Minibinder variants against L-rhamnose mutarotase

The target was L-rhamnose mutarotase from Bacteroidota.

Target sequence: MKRYCQTLDLYDDKELIEAYVAEHAHVWEEVKAGIREVGIVDMQIYIYGNHLFMIMDTTDEFDMERDYARLATLPRQAEWEEHMSKYQKVLPGQSSQEKWKLMERIFKL

Starting binder sequence: SERLRALEDVWESTKRFHPGLDPRHVRKMDEAMAVVRRPPGSPEGRARARERLEEFERGLPHSLAALVRMARRILDEQ

Predicted complex (target, then binder):
């Protein structure tokens, strides 16, 4: 089991942030299915202000570059990513891997 | 403005990717966008527009209501 911690910023507008959070109460079933298919066994997204933090637990065989690329080809994934991009502080054409910044662990008990 | 474009982009994306939206909600949202794009010129007209957006907010699901609040704030800034 591997763990990746990633961050991404939203546009810093209270109402857009609120709408983004509301979208995640009912994530499309196809999106969740694709995530599981590529070897992501658990995913949690937290928010503080306009800053997102994602904890992603994967199988040992998971490879972020390969499997993010594969995920993007599965049903409705590109549509979901495009829809989410309207809320996010991202540059045009950035992939999911480019948008979500991998965080360095600086302490472990 | 940058905020108006962001609001419009989110709403257009929502319509595109949620085709089962209640048509009554879509009409309210489209009217809200139109009002902010071409706001009334008089203070009285702006006050009526603001009140109408508040009515829309109360009648919409949470995610759409948030977008209407953003529209109302943009109207106030113009």
């Amino acid at each position: 089991m591997k763990r990746y911690c990633q961050t991404l910023d939203l546009y810093d507008d209270k109402e857009l942030i609120e709408a983004y959070v509301a979208e995640h109460a009912h994530v499309w079933e196809e999106v969740k299915a694709g995530i599981r298919e590529v070897g992501i066994v658990d995913m949690q997204i937290y928010i503080y202000g306009n800053h997102l933090f994602m904890i992603m637990d994967t199988t040992d065989e998971f490879d972020m570059e390969r499997d993010y690329a594969r995920l993007a080809t599965l049903p409705r994934q590109a549509e979901w990513e495009e829809h989410m991009s309207k809320y996010q502080k991202v540059l045009p054409g950035q992939s999911s891997q480019e948008k979500w910044k991998l965080m360095e662990r600086i302490f472990k008990l | 403005s940058e905020r108006l474009r962001a609001l419009e982009d989110v709403w257009e994306s929502t319509k595109r990717f949620h085709p089962g939206l209640d048509p009554r909600h879509v009409r309210k949202m489209d009217e809200a966008m139109a009002v902010v794009r071409r706001p009334p010129g008089s203070p009285e007209g702006r006050a009526r527009a603001r009140e109408r957006l508040e009515e829309f907010e109360r009648g919409l699901p949470h995610s759409l209501a948030a977008l209407v609040r953003m529209a109302r704030r943009i109207l106030d800034e113009q």

All structures and effects on binding described here were computed rather than measured, and reflect how a structure prediction model judged the interface.

In round 1, mutating H to A at position 62, in the binder's fourth helix, was predicted to stabilize the complex greatly. H62 had hydrogen bonded to target E18 and rested against it, whereas the alanine only grazed target A22. Elsewhere, binder E2 picked up a contact with target Y11, and binder V10 lost one with target L16. The contacts do not readily explain so large a gain, though the bulky histidine may have kept the helix from settling against the target. This variant became the template, the design on which further mutations were made.

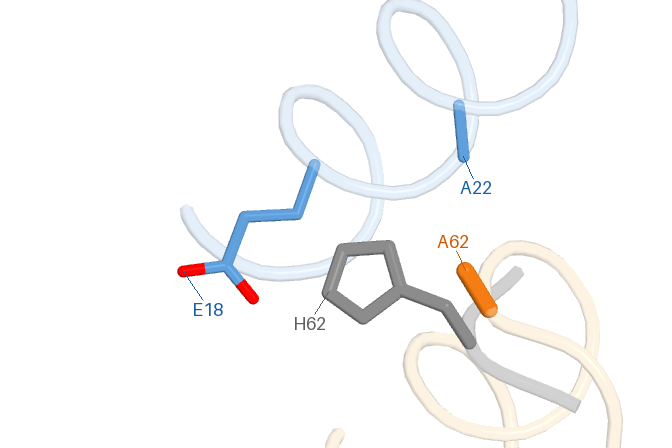
H to A at position 62, with the old side chain in gray, the new one in orange, and target E18 and A22 in blue. In every panel, a dashed line is a polar contact in that particular model; the description keeps to bonds found in a majority of the models.

Round 2 changed G to S at position 41, in a binder loop, with essentially no net effect on predicted binding. Neither residue had a lasting contact with the target, which probably accounts for the tolerance. The contact between binder E2 and target Y11 disappeared at no apparent cost, and the template stayed as it was.

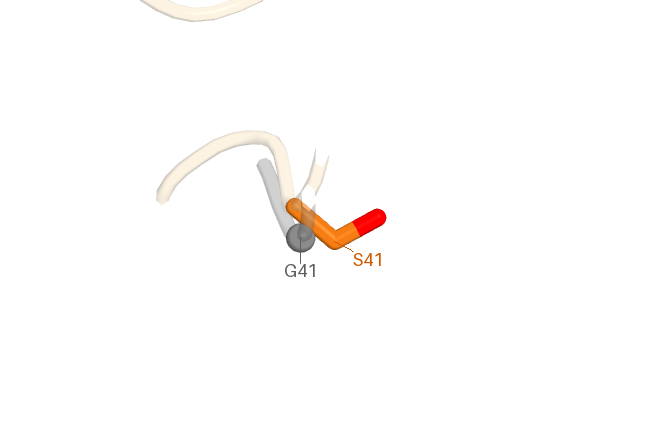
G to S at position 41, with no target residue near enough to be drawn.

With R to K at position 73 in round 3, the binder was expected to bind about as strongly as the template. Both side chains reached from the fourth helix to lie against target E15 and form a salt bridge with it, close to the like charge of target K14. Lysine thus appeared to do the same job as arginine. Binder V10 regained target L16, and binder R69 added packing and a salt bridge with target E15, but the mutation was not kept.

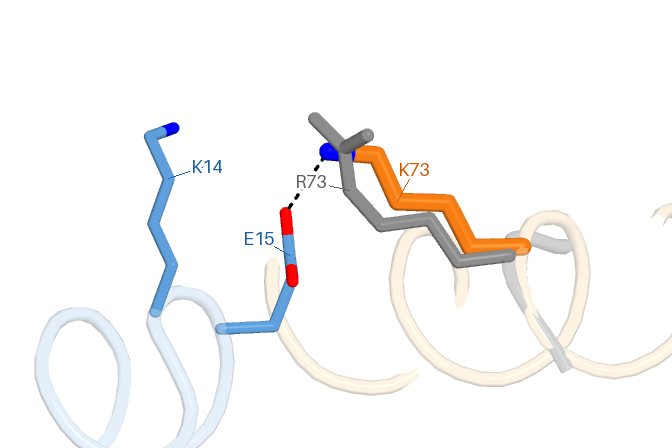
R to K at position 73, shown with target K14 and E15.

In round 4, V to M at position 10, in the first helix, greatly destabilized the modelled complex. V10 had sat against target K86 and Y87, and with methionine there the binder could no longer be placed reliably. A likely reading is that this spot has room for a compact, branched hydrophobic group but not for a longer chain. The template kept V10.

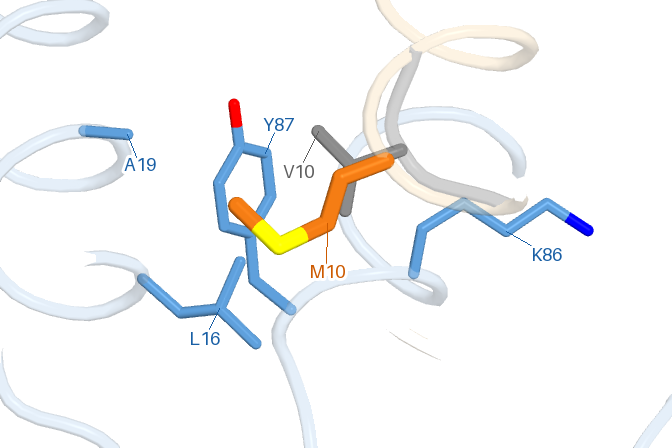
V to M at position 10, with the variant laid onto the template's pose beside target L16, A19, K86 and Y87.

Round 5 changed E to S at position 2, near the start of the first helix, and predicted binding was about the same. The glutamate had leaned on target Y11, while the shorter serine made no consistent contact, suggesting that this interaction contributed little. The serine was not carried forward.

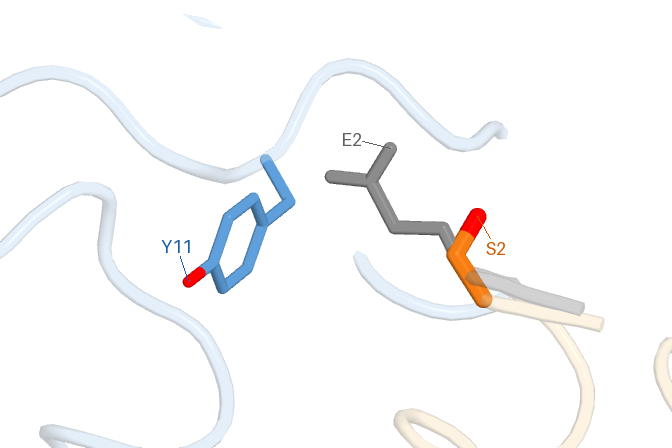
E to S at position 2, shown with target Y11.

Given E to R at position 2 in round 6, the binder was predicted to bind much less strongly, and no trustworthy bound arrangement emerged. Since serine had given up the contact with target Y11 harmlessly, the trouble probably came from something arginine added. That could be its bulk or its positive charge, which is generally unfavorable at the amino end of a helix. E2 stayed in the template.

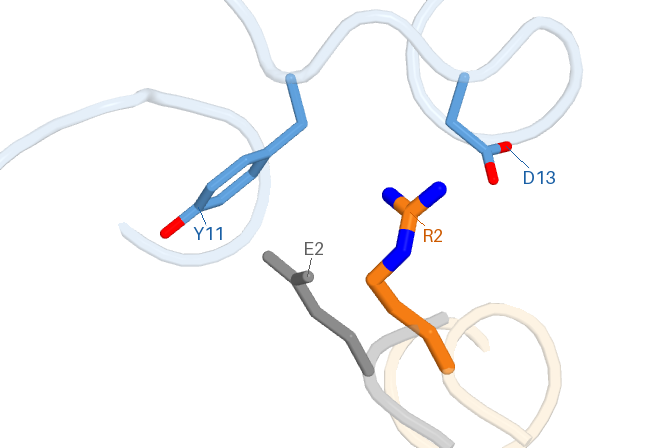
E to R at position 2, shown with target Y11 and D13.

In round 7, R to H at position 69, in the fourth helix, was computed to destabilize the complex severely. R69 had formed a salt bridge with target E18. The histidine lay against target E15 instead, and binder E2 lost touch with target Y11. Histidine is shorter and mostly uncharged at neutral pH, so it was presumably a poor partner for this acidic stretch of target helix. The template retained R69.

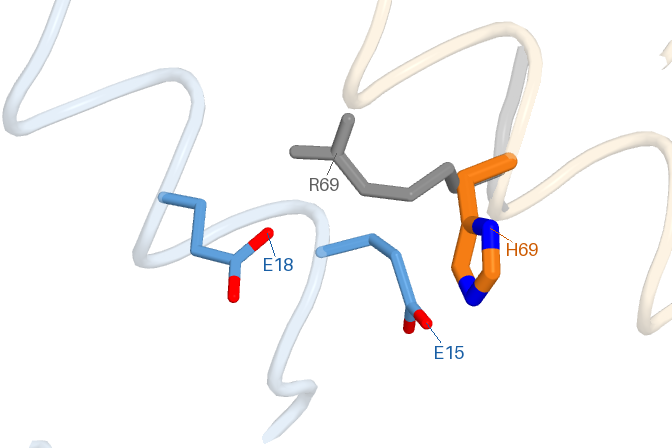
R to H at position 69, shown with target E15 and E18.

Round 8 changed D to W at position 9, in the first helix, and a large impairment of predicted binding followed. D9 had only brushed target K86, and the tryptophan variant had no dependable placement from which to read contacts. A large aromatic ring may have crowded the edge of the interface where a small acidic group had fitted. The mutation was dropped.

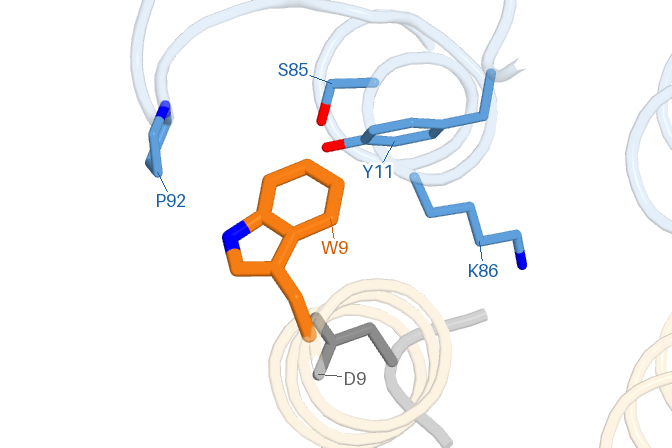
D to W at position 9, shown with target Y11, S85, K86 and P92.

With H to Y at position 18 in round 9, the binder was expected to bind more strongly. In the loop after the first helix, H18 had hydrogen bonded to target E23 and H83 and packed against target W28 and H83. Tyrosine kept that packing and the bond to E23, exchanged the bond to H83 for one to W28, and also packed against E23. Its longer reach and hydroxyl group plausibly suited this mixed polar and aromatic patch. The Y18 variant became the template.

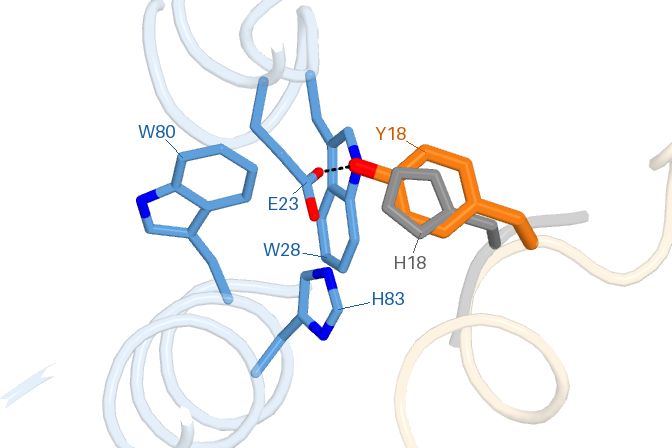
H to Y at position 18, shown with target E23, W28, W80 and H83.

In round 10, S to Y at position 13, in the first helix, sharply destabilized the predicted complex. S13 had hydrogen bonded to target H83 while tucked against target K86, and the variant had no well-defined position on the target. Serine makes such a bond only at close range, so there was probably too little space for a ring. The template kept S13.

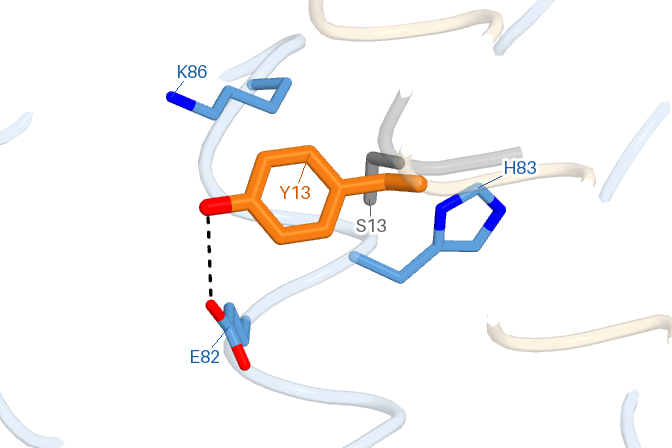
S to Y at position 13, shown with target E82, H83 and K86.

Round 11 changed D to E at position 9, with little net effect on computed binding. Both acids made only glancing contact with target K86, and elsewhere binder R73 gained packing against target E15. Set beside the tryptophan result, this suggested that the position could take a slightly longer acid but not a bulky aromatic. D9 was retained.

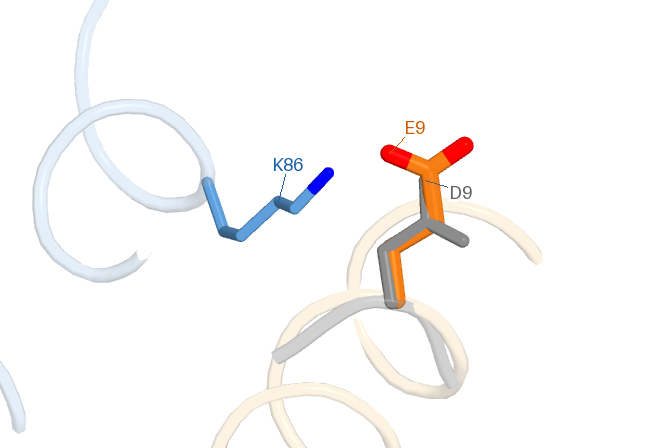
D to E at position 9, shown with target K86.

Carrying S to H at position 13 in round 12, the binder was predicted to bind far less strongly. As with tyrosine, the serine's close fit with target H83 and K86 gave way to an uncertain placement of the binder. Histidine can form hydrogen bonds too, so size again seemed the likelier problem. The template was unchanged.

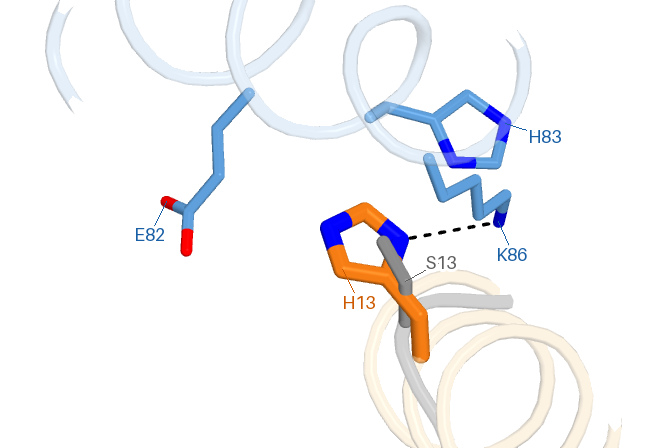
S to H at position 13, shown with target E82, H83 and K86.

In round 13, A to R at position 6, in the first helix, stabilized the modelled complex. The alanine had scarcely reached target L16, whereas arginine lay against target Y11 and formed a salt bridge with target D13. Binder R73 gave up its own bridge to D13 and gained packing against target E15. Arginine probably suited this target loop because it offered both a long stem for the aromatic ring and a charged tip for the acid. R6 joined A62 and Y18 in the template.

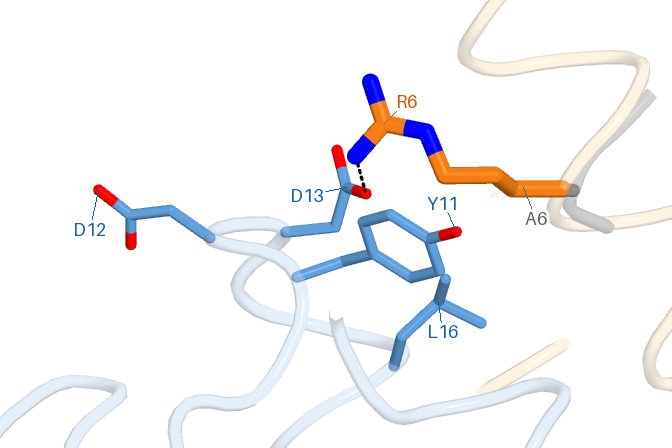
A to R at position 6, shown with target Y11, D12, D13 and L16.

Round 14 changed Y to E at position 18, and predicted binding stayed about level. The glutamate still touched and hydrogen bonded to target W28, but it lost the tyrosine's other interactions and put a like charge near target E23. Binder F17 gained a backbone hydrogen bond with target R76, and binder P19 came against target W28, which may have offset the losses. Tyrosine and glutamate shared a hydrogen bond to W28 that histidine lacked, so that bond may be what mattered here. The template kept Y18.

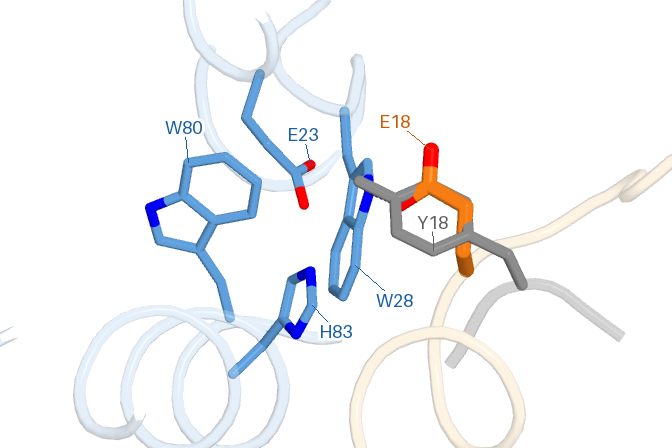
Y to E at position 18, shown with target E23, W28, W80 and H83.

With S to Q at position 13 in round 15, the binder was expected to bind much more weakly. Glutamine stayed against target K86 but hydrogen bonded to target E82 in place of H83. A new salt bridge from binder R3 to target E15 did not compensate. All three replacements for S13 were larger than serine, which points to a tight site that needs a short side chain to meet H83. The serine stayed.

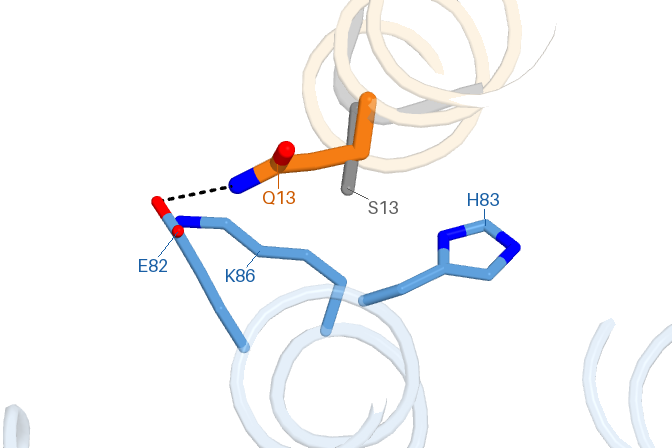
S to Q at position 13, shown with target E82, H83 and K86.

In round 16, R to L at position 72, in the fourth helix, left the predicted stability of the complex about unchanged. Unlike the nearby binder R69 and R73, neither residue at this position engaged the target consistently, so the charge was apparently dispensable. The salt bridge from binder R3 to target D13 also went, without evident penalty. The leucine was not adopted.

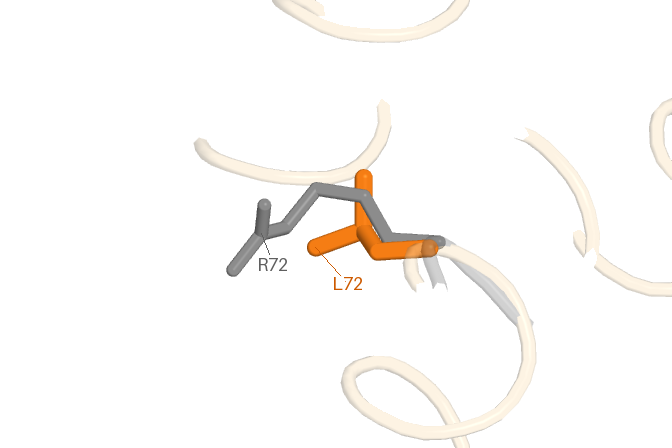
R to L at position 72, with no target residue close enough to appear.

Round 17 changed M to Q at position 70, also in the fourth helix, with no appreciable effect on modelled binding. M70 had rested on target D13, E15 and L16, and glutamine kept the latter two contacts. Binder R69 gained packing and a salt bridge with target E15, while binder R73 lost its packing there. A flexible chain of similar length seemed sufficient, even with a polar end. The template retained M70.

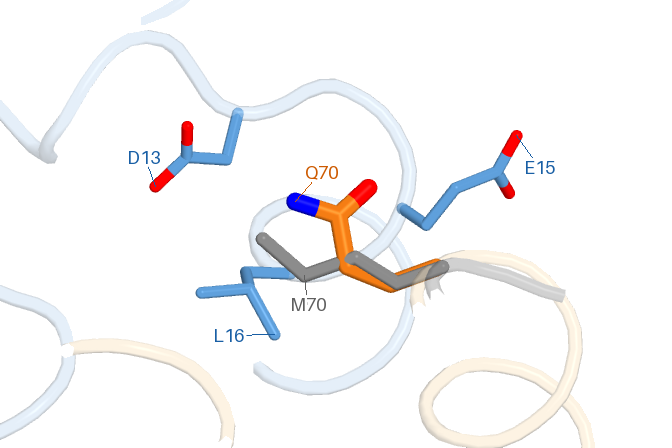
M to Q at position 70, shown with target D13, E15 and L16.

Given R to H at position 3 in round 18, the binder was predicted to bind about as strongly as before. From the first helix, R3 had formed a salt bridge with target D13, which histidine only skimmed. Binder R73 regained its bridge to D13, and binder R6 added a hydrogen bond to target Y11, so these arginines may have covered the loss. The mutation was not kept.

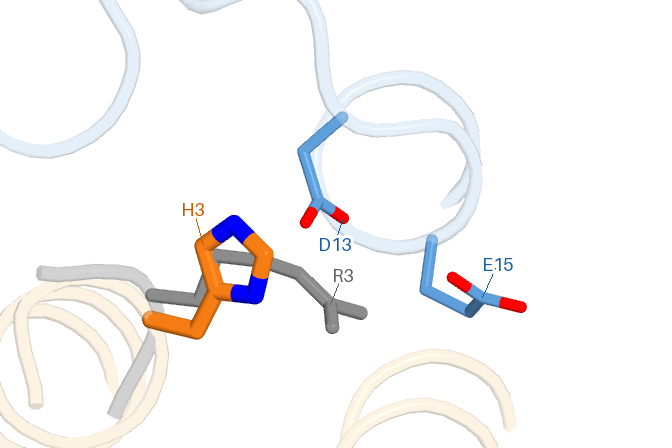
R to H at position 3, shown with target D13 and E15.

The best design overall was the template from round 13, which combined A to R at position 6, H to Y at position 18 and H to A at position 62. Its predicted binding was far better than that of the starting design, and its interface was modelled with confidence.

Best binder sequence: SERLRRLEDVWESTKRFYPGLDPRHVRKMDEAMAVVRRPPGSPEGRARARERLEEFERGLPASLAALVRMARRILDEQ

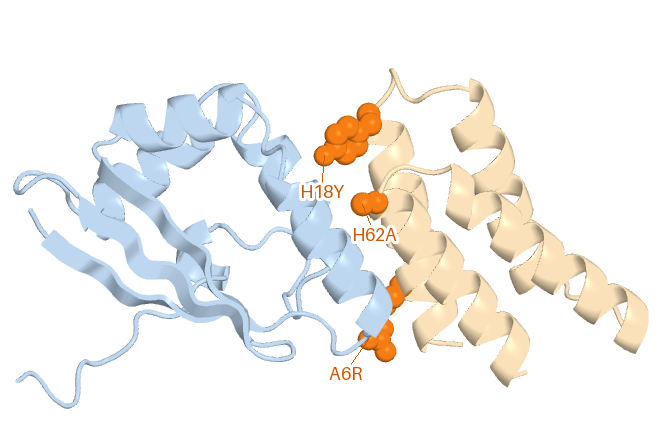
The whole final complex, with the target in pale blue, the binder in pale orange and the side chains that differ from the start as orange spheres.

Taken together, the predictions favored a binder that met the target's acidic D13, E15 and E18 with long, positively charged side chains. Arginine was preferred to alanine at binder position 6 and strongly preferred to histidine at 69, while lysine served equally at 73 and the charge at 3 could be spared. Among these charges, position 70 took methionine or glutamine against target E15 and L16. Position 62 did far better with a small alanine than with histidine, despite giving up a hydrogen bond.

Along the target helix bearing H83, K86 and Y87, the predictions favored a compact valine at binder position 10 and a small, hydrogen-bonding serine at 13. Position 18 did best with a side chain that hydrogen bonded to target W28, either tyrosine or glutamate. The interface also included the salt bridge from binder R16 to target E82, binder F17 against target W28, E79, E82 and H83, and binder A66 against target E18 and A19, though none of these three positions was varied. The changes to avoid, by these predictions, were larger side chains at 10 and 13, tryptophan at 9, arginine at 2 and histidine at 62 or 69.